Editing a minibinder against an Actinoplanes lipase

Our target was a triacylglycerol lipase from Actinoplanes regularis, possibly one domain of it: MGGLVSLWYLKQLGGAQYVRHLASIAGANHGTTYASACLVYVTCQQMYPGSSFITTLSAGDETPGSTKYGTWYSPCDGIIIPYTSTVLSGATNNYVACQTHIGYLTDTVTLAQIRSFLAS

We started from this 92-residue minibinder: GDDDDLEKLEVDIPATDDEEKALKIAEELVDIAKKIADGLPVVVSVKPKKGGPPYVVSVWVAYKATKKGKKKAKKIKKQLKKAAKKVIKKFS

This is the structural model for those sequences.
């Protein structure tokens, strides 16, 4: 959810002019059907594919402004369903062969590549 | 930290004007790249040029910055370049 709030800031609140890089590591940028497990909560309702939040977030230019957008996604994710939900048109989209949703936290190689992306 | 021990090699090849095709090229290339990298970690990326085409397919491999590691990385880089061009041509 935190990554979606950052993307919302960039797209809906004019934040793109202030941010040089956005890195979305397994973000539910087009929602996830995994959110069906917790639909009693508004946050999960918002993250479900086709919600008004996701539809608004996804509309138009997915990578507006001069900000450099990077995504990291994997078919092994298990939480982002479909795993391609993370992909943003116009971003650097980084396919990680097999990584779980929380596995990125200890994936020192992918984290090093993310740091390289964030470097000017 | 542990990133002090690691360097990267990167092979960037212009692939296509079609972003979805570039993403499919990246998916096919990752398995080939893992075999060439002989167990070293691999990430395959699709990079837009100025937010649009041409889309560049990038193979990123981490290796240890030892004398042996650097020599192996040079050989891997040559092999990756050949493999990437072959996969890209398959989708052309």
């Amino acid at each position: 959810m935190g990554g979606l709030v950052s993307l919302w800031y960039l797209k809906q609140l004019g934040g793109a002019q202030y941010v040089r890089h956005l890195a979305s590591i397994a973000g539910a940028n087009h929602g996830t059907t995994y959110a069906s497990a917790c639909l009693v909560y508004v946050t999960c309702q918002q993250m479900y594919p086709g919600s008004s939040f996701i539809t608004t977030l996804s509309a138009g230019d997915e990578t507006p402004g001069s900000t450099k957008y990077g995504t990291w996604y994997s078919p092994c994710d298990g939480i982002i369903i479909p795993y391609t939900s993370t992909v943003l048109s116009g971003a650097t989209n980084n396919y990680v062969a097999c990584q779980t949703h929380i596995g990125y936290l200890t994936d020192t190689v992918t984290l090093a590549q993310i740091r390289s992306f964030l470097a000017s | 930290g542990d990133d002090d021990d690691l360097e990267k090699l990167e092979v960037d090849i212009p692939a296509t004007d079609d972003e979805e095709k570039a993403l499919k090229i990246a998916e096919e290339l990752v398995d080939i790249a893992k075999k060439i990298a002989d167990g070293l970690p691999v990430v395959v990326s699709v990079k837009p040029k100025k937010g649009g085409p041409p889309y560049v397919v990038s193979v990123w491999v981490a290796y240890k910055a030892t004398k042996k590691g650097k020599k192996k990385a040079k050989k891997i880089k040559k092999q990756l370049k050949k493999a990437a061009k072959k996969v890209i041509k398959k989708f052309s």

The site had three parts: a target strand from T92 to V96, with A97 just beyond it; the loop leading into it, including S89 and G90; and a helix carrying T108, V109, A112 and Q113. The binder's second strand paired with the target strand, backbone to backbone. Its first helix reached the loop and target Y95, while its sheet met the target helix.

Every structure and binding effect you will meet here was predicted by computer, and none was measured in a laboratory.

1. We begin with L6V, in the binder's first strand, where L6 only grazed target V109. The predicted effect on binding, judged against the starting design, was neutral. V6 made no lasting contact, suggesting that the leucine had contributed little, and we kept the starting design.

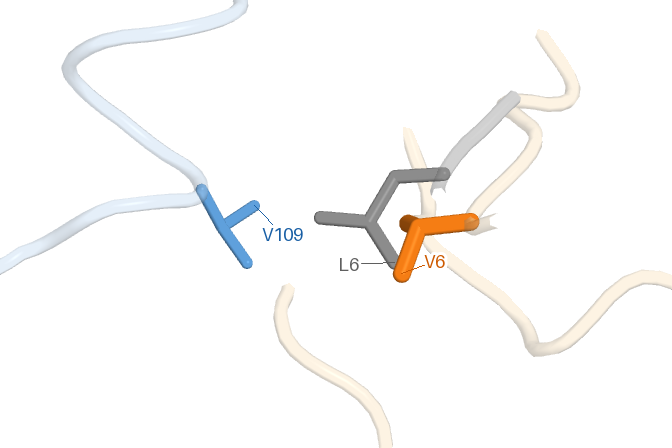
L6V beside target V109, with the old side chain in gray, the new one in orange and target residues in blue. The close-ups each come from a single predicted structure, whose polar contacts are dashed; the description keeps to bonds found in a majority of the models.

2. Next came D2E/S45D. Binder D2, in a loop, rested on target T108, and S45, in the pairing strand, hydrogen-bonded to target N94. The computed outcome for engagement was a large loss. The variant could not be placed reliably. A charge beside the paired strands may have been costly to bury, but the two edits were not separated.

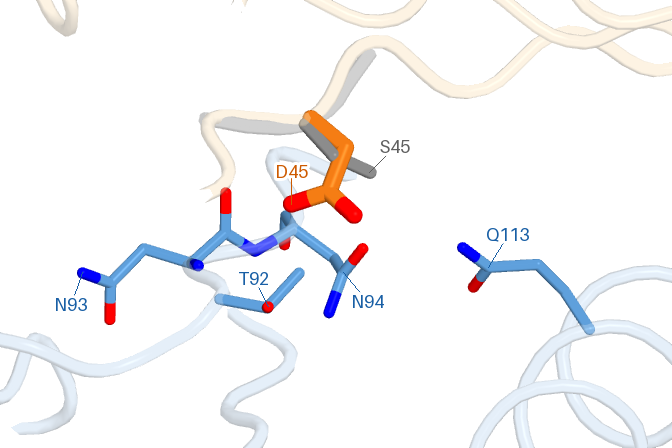
S45D, laid onto the earlier pose, with target T92, N93, N94 and Q113.

3. E19Q changed a first-helix residue that hydrogen-bonded to target S89 and the backbone of G90. It yielded a binder predicted to grip less firmly than the starting design. No dependable pose emerged. Glutamine is about glutamate's size, so the loop probably favored the charged carboxylate as a hydrogen-bond acceptor.

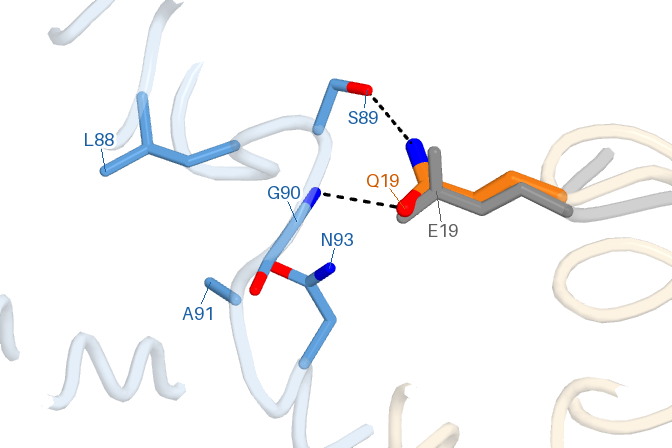
E19Q with target L88 to A91 and N93.

4. D2H returned to the binder loop residue lying against target T108. Against the starting design, it likely tied on predicted binding and was not kept. H2 had no stable contact. The aspartate thus looked dispensable, which casts suspicion on S45D in the earlier pair.

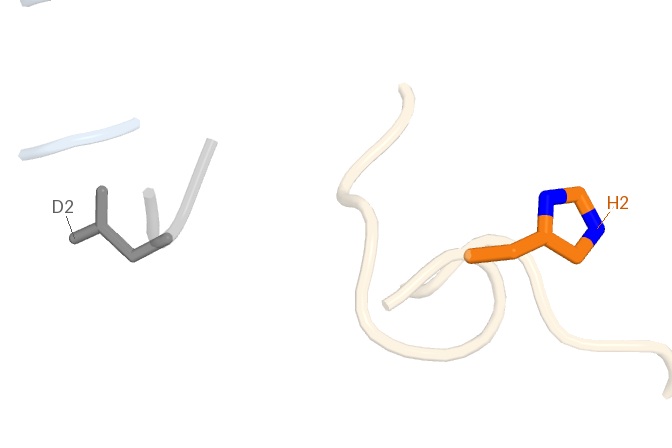
D2H, with the old binder laid onto the new pose and no target residue near enough to draw.

5. E19Y put an aromatic ring where glutamate had bonded to target S89 and G90. Versus the starting design, this variant was predicted to be much the weaker binder. Its placement was uncertain. Like glutamine, tyrosine lacks the negative charge, and its bulk may also have crowded the loop.

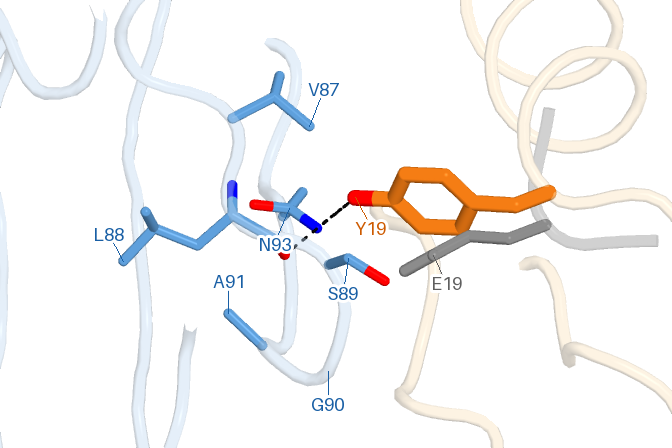
E19Y with target V87 to A91 and N93.

6. V30A trimmed a first-helix residue that lay against target Y95 and A97. The modelled effect on binding was a large improvement, making this the best design so far. A30 still touched Y95, and binder V42 now packed against A97, although binder P48 lost target G90. The smaller side chain plausibly let the pairing strand settle closer.

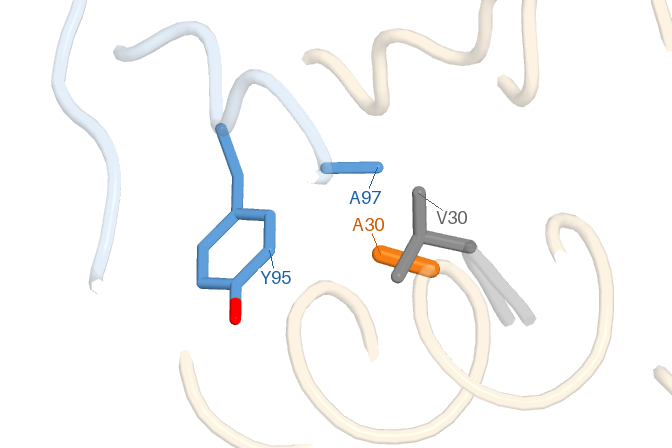
V30A with target Y95 and A97.

7. A62M enlarged a third-strand residue touching target V109. The predicted outcome for engagement, relative to the V30A design, was a loss. M62 still met V109 and binder P48 regained G90, but binder V42 lost its packing and backbone bond with target A97. Perhaps the longer side chain levered that end of the strand away.

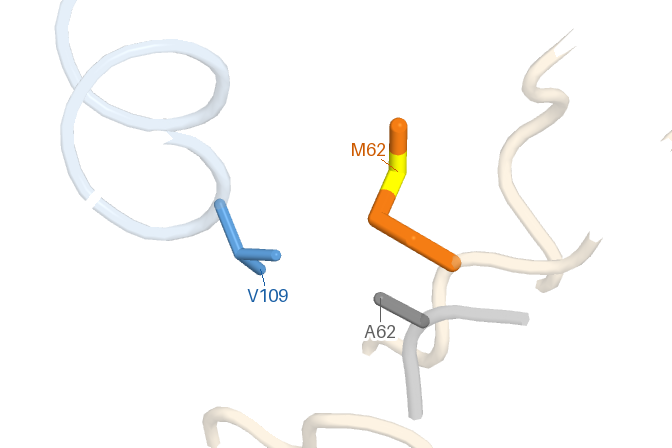
A62M with target V109.

8. L6E/K8I changed two first-strand residues: L6 brushed target V109, and K8 by now had no steady partner. The pair yielded a binder expected to grip more firmly than the best design so far, and both edits were carried forward. E6 hydrogen-bonded to target T108, and I8 packed against V109 and A112. Binder V43 gained V109 and W60 gained A112, while A62 left V109. Better nonpolar coverage of the helix, the new hydrogen bond, or both could explain the gain.

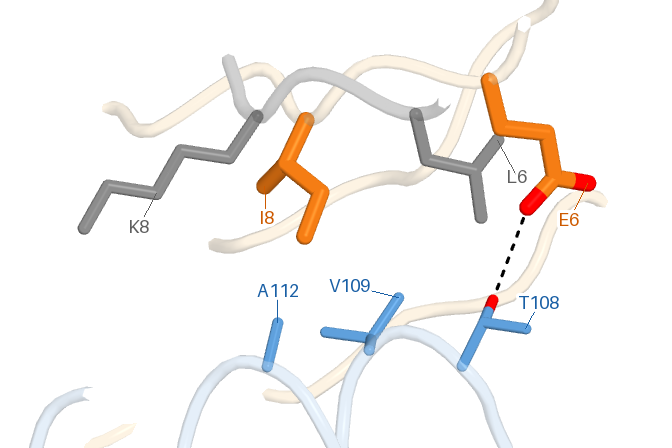
L6E/K8I with target T108, V109 and A112.

9. W60E replaced the third-strand tryptophan covering target V109, A112 and Q113. Against the best design so far, it likely lost on computed binding. E60 scarcely reached Q113. Binder E6 lost its bond to T108 and V43 lost V109, though A62 regained it. A smaller, charged side chain was presumably a poor cover for this largely nonpolar patch.

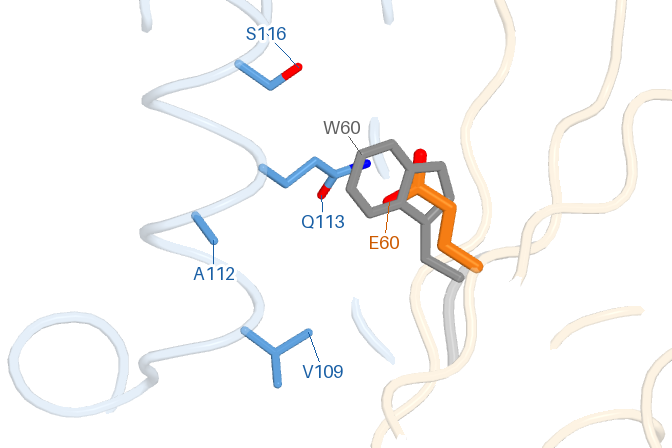
W60E with target V109, A112, Q113 and S116.

10. K47R altered a pairing-strand residue that skimmed target T92. Versus the best design so far, the variant was predicted to be about as good a binder, and lysine stayed. R47 lay more fully against T92, but that contact apparently added little.

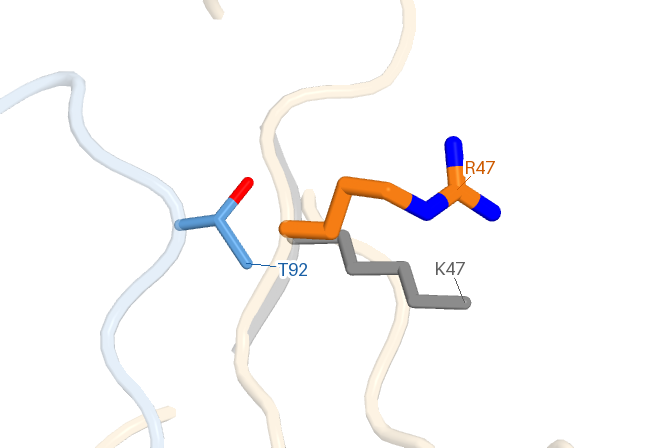
K47R with target T92.

11. Now consider E27L/V42I. Binder E27, in the first helix, hydrogen-bonded to target Y83 and touched both Y83 and Y95, while V42 held target A97 through packing and a backbone bond. The predicted effect on binding, judged against the best design so far, was a reduction. L27 kept only Y95, and I42 kept only the backbone bond. Either set of lost contacts could have been responsible.

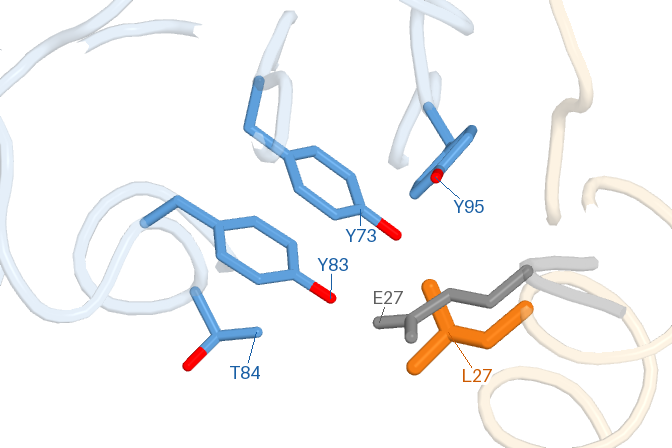
E27L with target Y73, Y83, T84 and Y95.

12. E6Y/L23V replaced the glutamate bonded to target T108 and a first-helix leucine that lightly touched target Y73, V87 and N93. The modelled outcome for engagement was a loss relative to the best design so far. Y6 leaned on T108 without the hydrogen bond, V23 merely grazed Y73, and binder E27 switched its bond from Y83 to Y73. The missing bond or the shorter reach may have mattered.

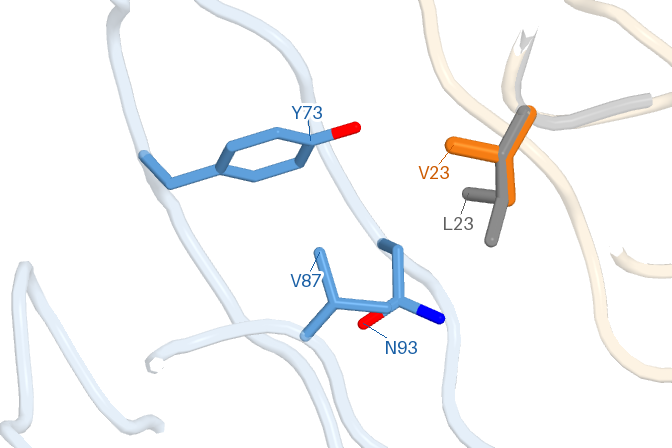
L23V with target Y73, V87 and N93.

13. V42G removed the side chain resting on target A97. It yielded a binder predicted to grip far less firmly than the best design so far. The backbone bond survived, but the packing went, as did binder E6's bond to T108 and V43's contact with N94. Valine favors strands and glycine is flexible, so the edit probably loosened the strand too.

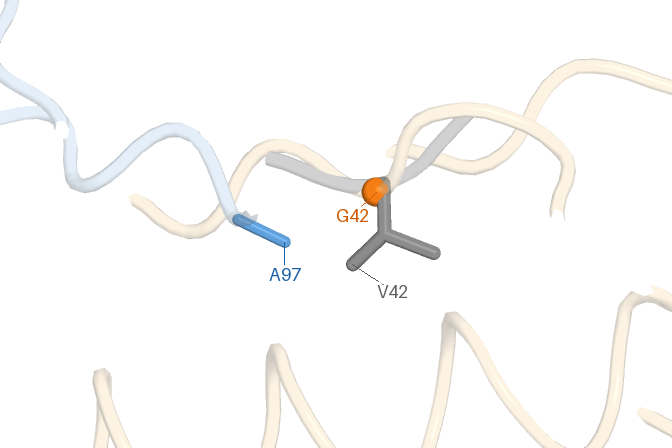
V42G with target A97.

14. P14I/E27K changed a first-strand proline with no steady target contact and the glutamate touching target Y83 and Y95. Against the best design so far, the pair likely won on predicted binding, and both edits were kept. I14 found no steady partner and K27 touched only Y95, while binder A62 gained T108 and W60 lost A112. These contacts do not explain the gain. Replacing proline may have steadied the sheet, but neither edit was tried alone.

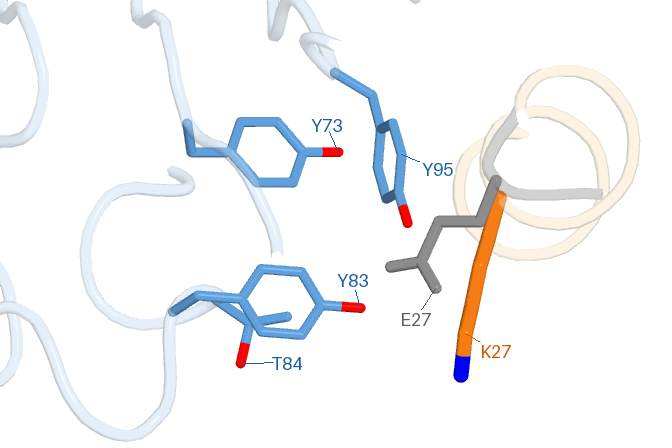
E27K with target Y73, Y83, T84 and Y95.

15. K34Y/S45N changed a first-helix lysine grazing target A97 and C98, and the serine now bonded to target N94 and Q113. Versus the new best design, this variant was computed to be much the weaker binder. Y34 packed against A97, and N45 touched T92 and bonded to N94 but not Q113. The pose shifted: binder P41 gained V109, while E6 lost T108 and I8 lost V109. Either larger side chain might have displaced the binder.

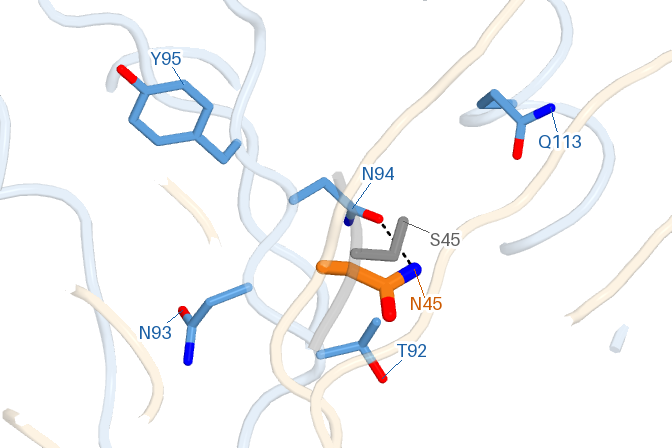
S45N with target T92 to Y95 and Q113.

16. A15V/V46F enlarged a first-strand alanine with no regular target contact and a valine whose backbone paired with target N93. The expected effect on binding, judged against the best design so far, was a large reduction. There was no trustworthy pose to inspect. Phenylalanine may have crowded the strand pairing, or either edit may have disturbed the binder's own packing.

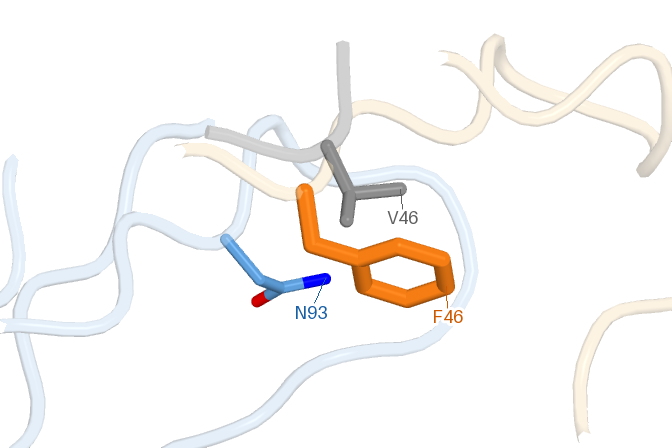
V46F with target N93.

17. P48Q replaced the pairing-strand proline nestled against target G90, A91 and T92. The predicted outcome for engagement was a large loss against the best design so far. Q48 held only G90, adding a bond to its backbone. Binder P41 and S45 gained some packing, but L23 lost target V87 and V42 lost A97 entirely. Proline's compact, rigid ring probably helped seat the whole strand.

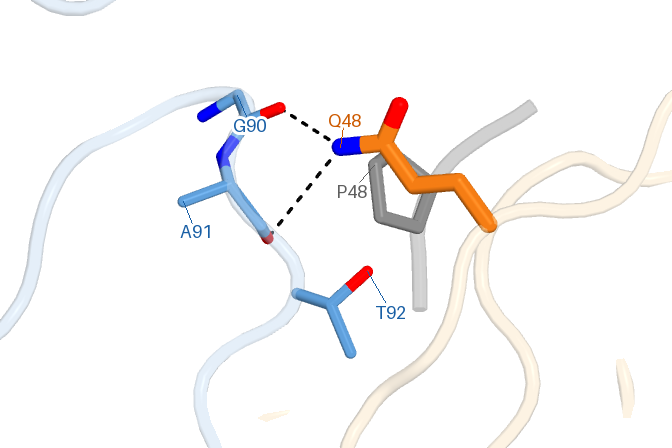
P48Q with target G90, A91 and T92.

The best design overall carried L6E/K8I/P14I/E27K/V30A. It had a confidently modelled interface and was predicted to bind far better than the start: GDDDDEEILEVDIIATDDEEKALKIAKELADIAKKIADGLPVVVSVKPKKGGPPYVVSVWVAYKATKKGKKKAKKIKKQLKKAAKKVIKKFS

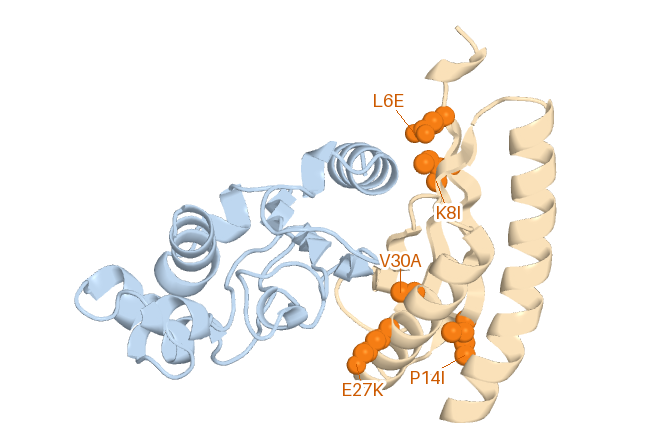
The final complex, with the target in pale blue, the binder in pale orange and side chains changed from the start as orange spheres.

So what did this target want? The predictions favored a paired strand, with binder V42, V44 and V46 bonded through their backbones to target A97, Y95 and N93, and V43 packed between the target's strand and helix. They favored valine at 42, proline at 48 and probably a small serine at 45, although that position was only edited in pairs.

On the binder's helix, they favored glutamate at 19 for the target's S89 loop and a small alanine at 30 against Y95. Facing the target helix, they favored tryptophan at 60 and, as a pair, hydrogen-bonding E6 and nonpolar I8. I14 and K27 were likewise favored only as a pair.

The predictions argued against removing the charge at 19, putting glycine at 42, placing an acid at 60 and adding bulk at 62, and less certainly against enlarging 45 or 46. Watch the whole interface as you edit, because a new local contact could come with losses at the other end of the site.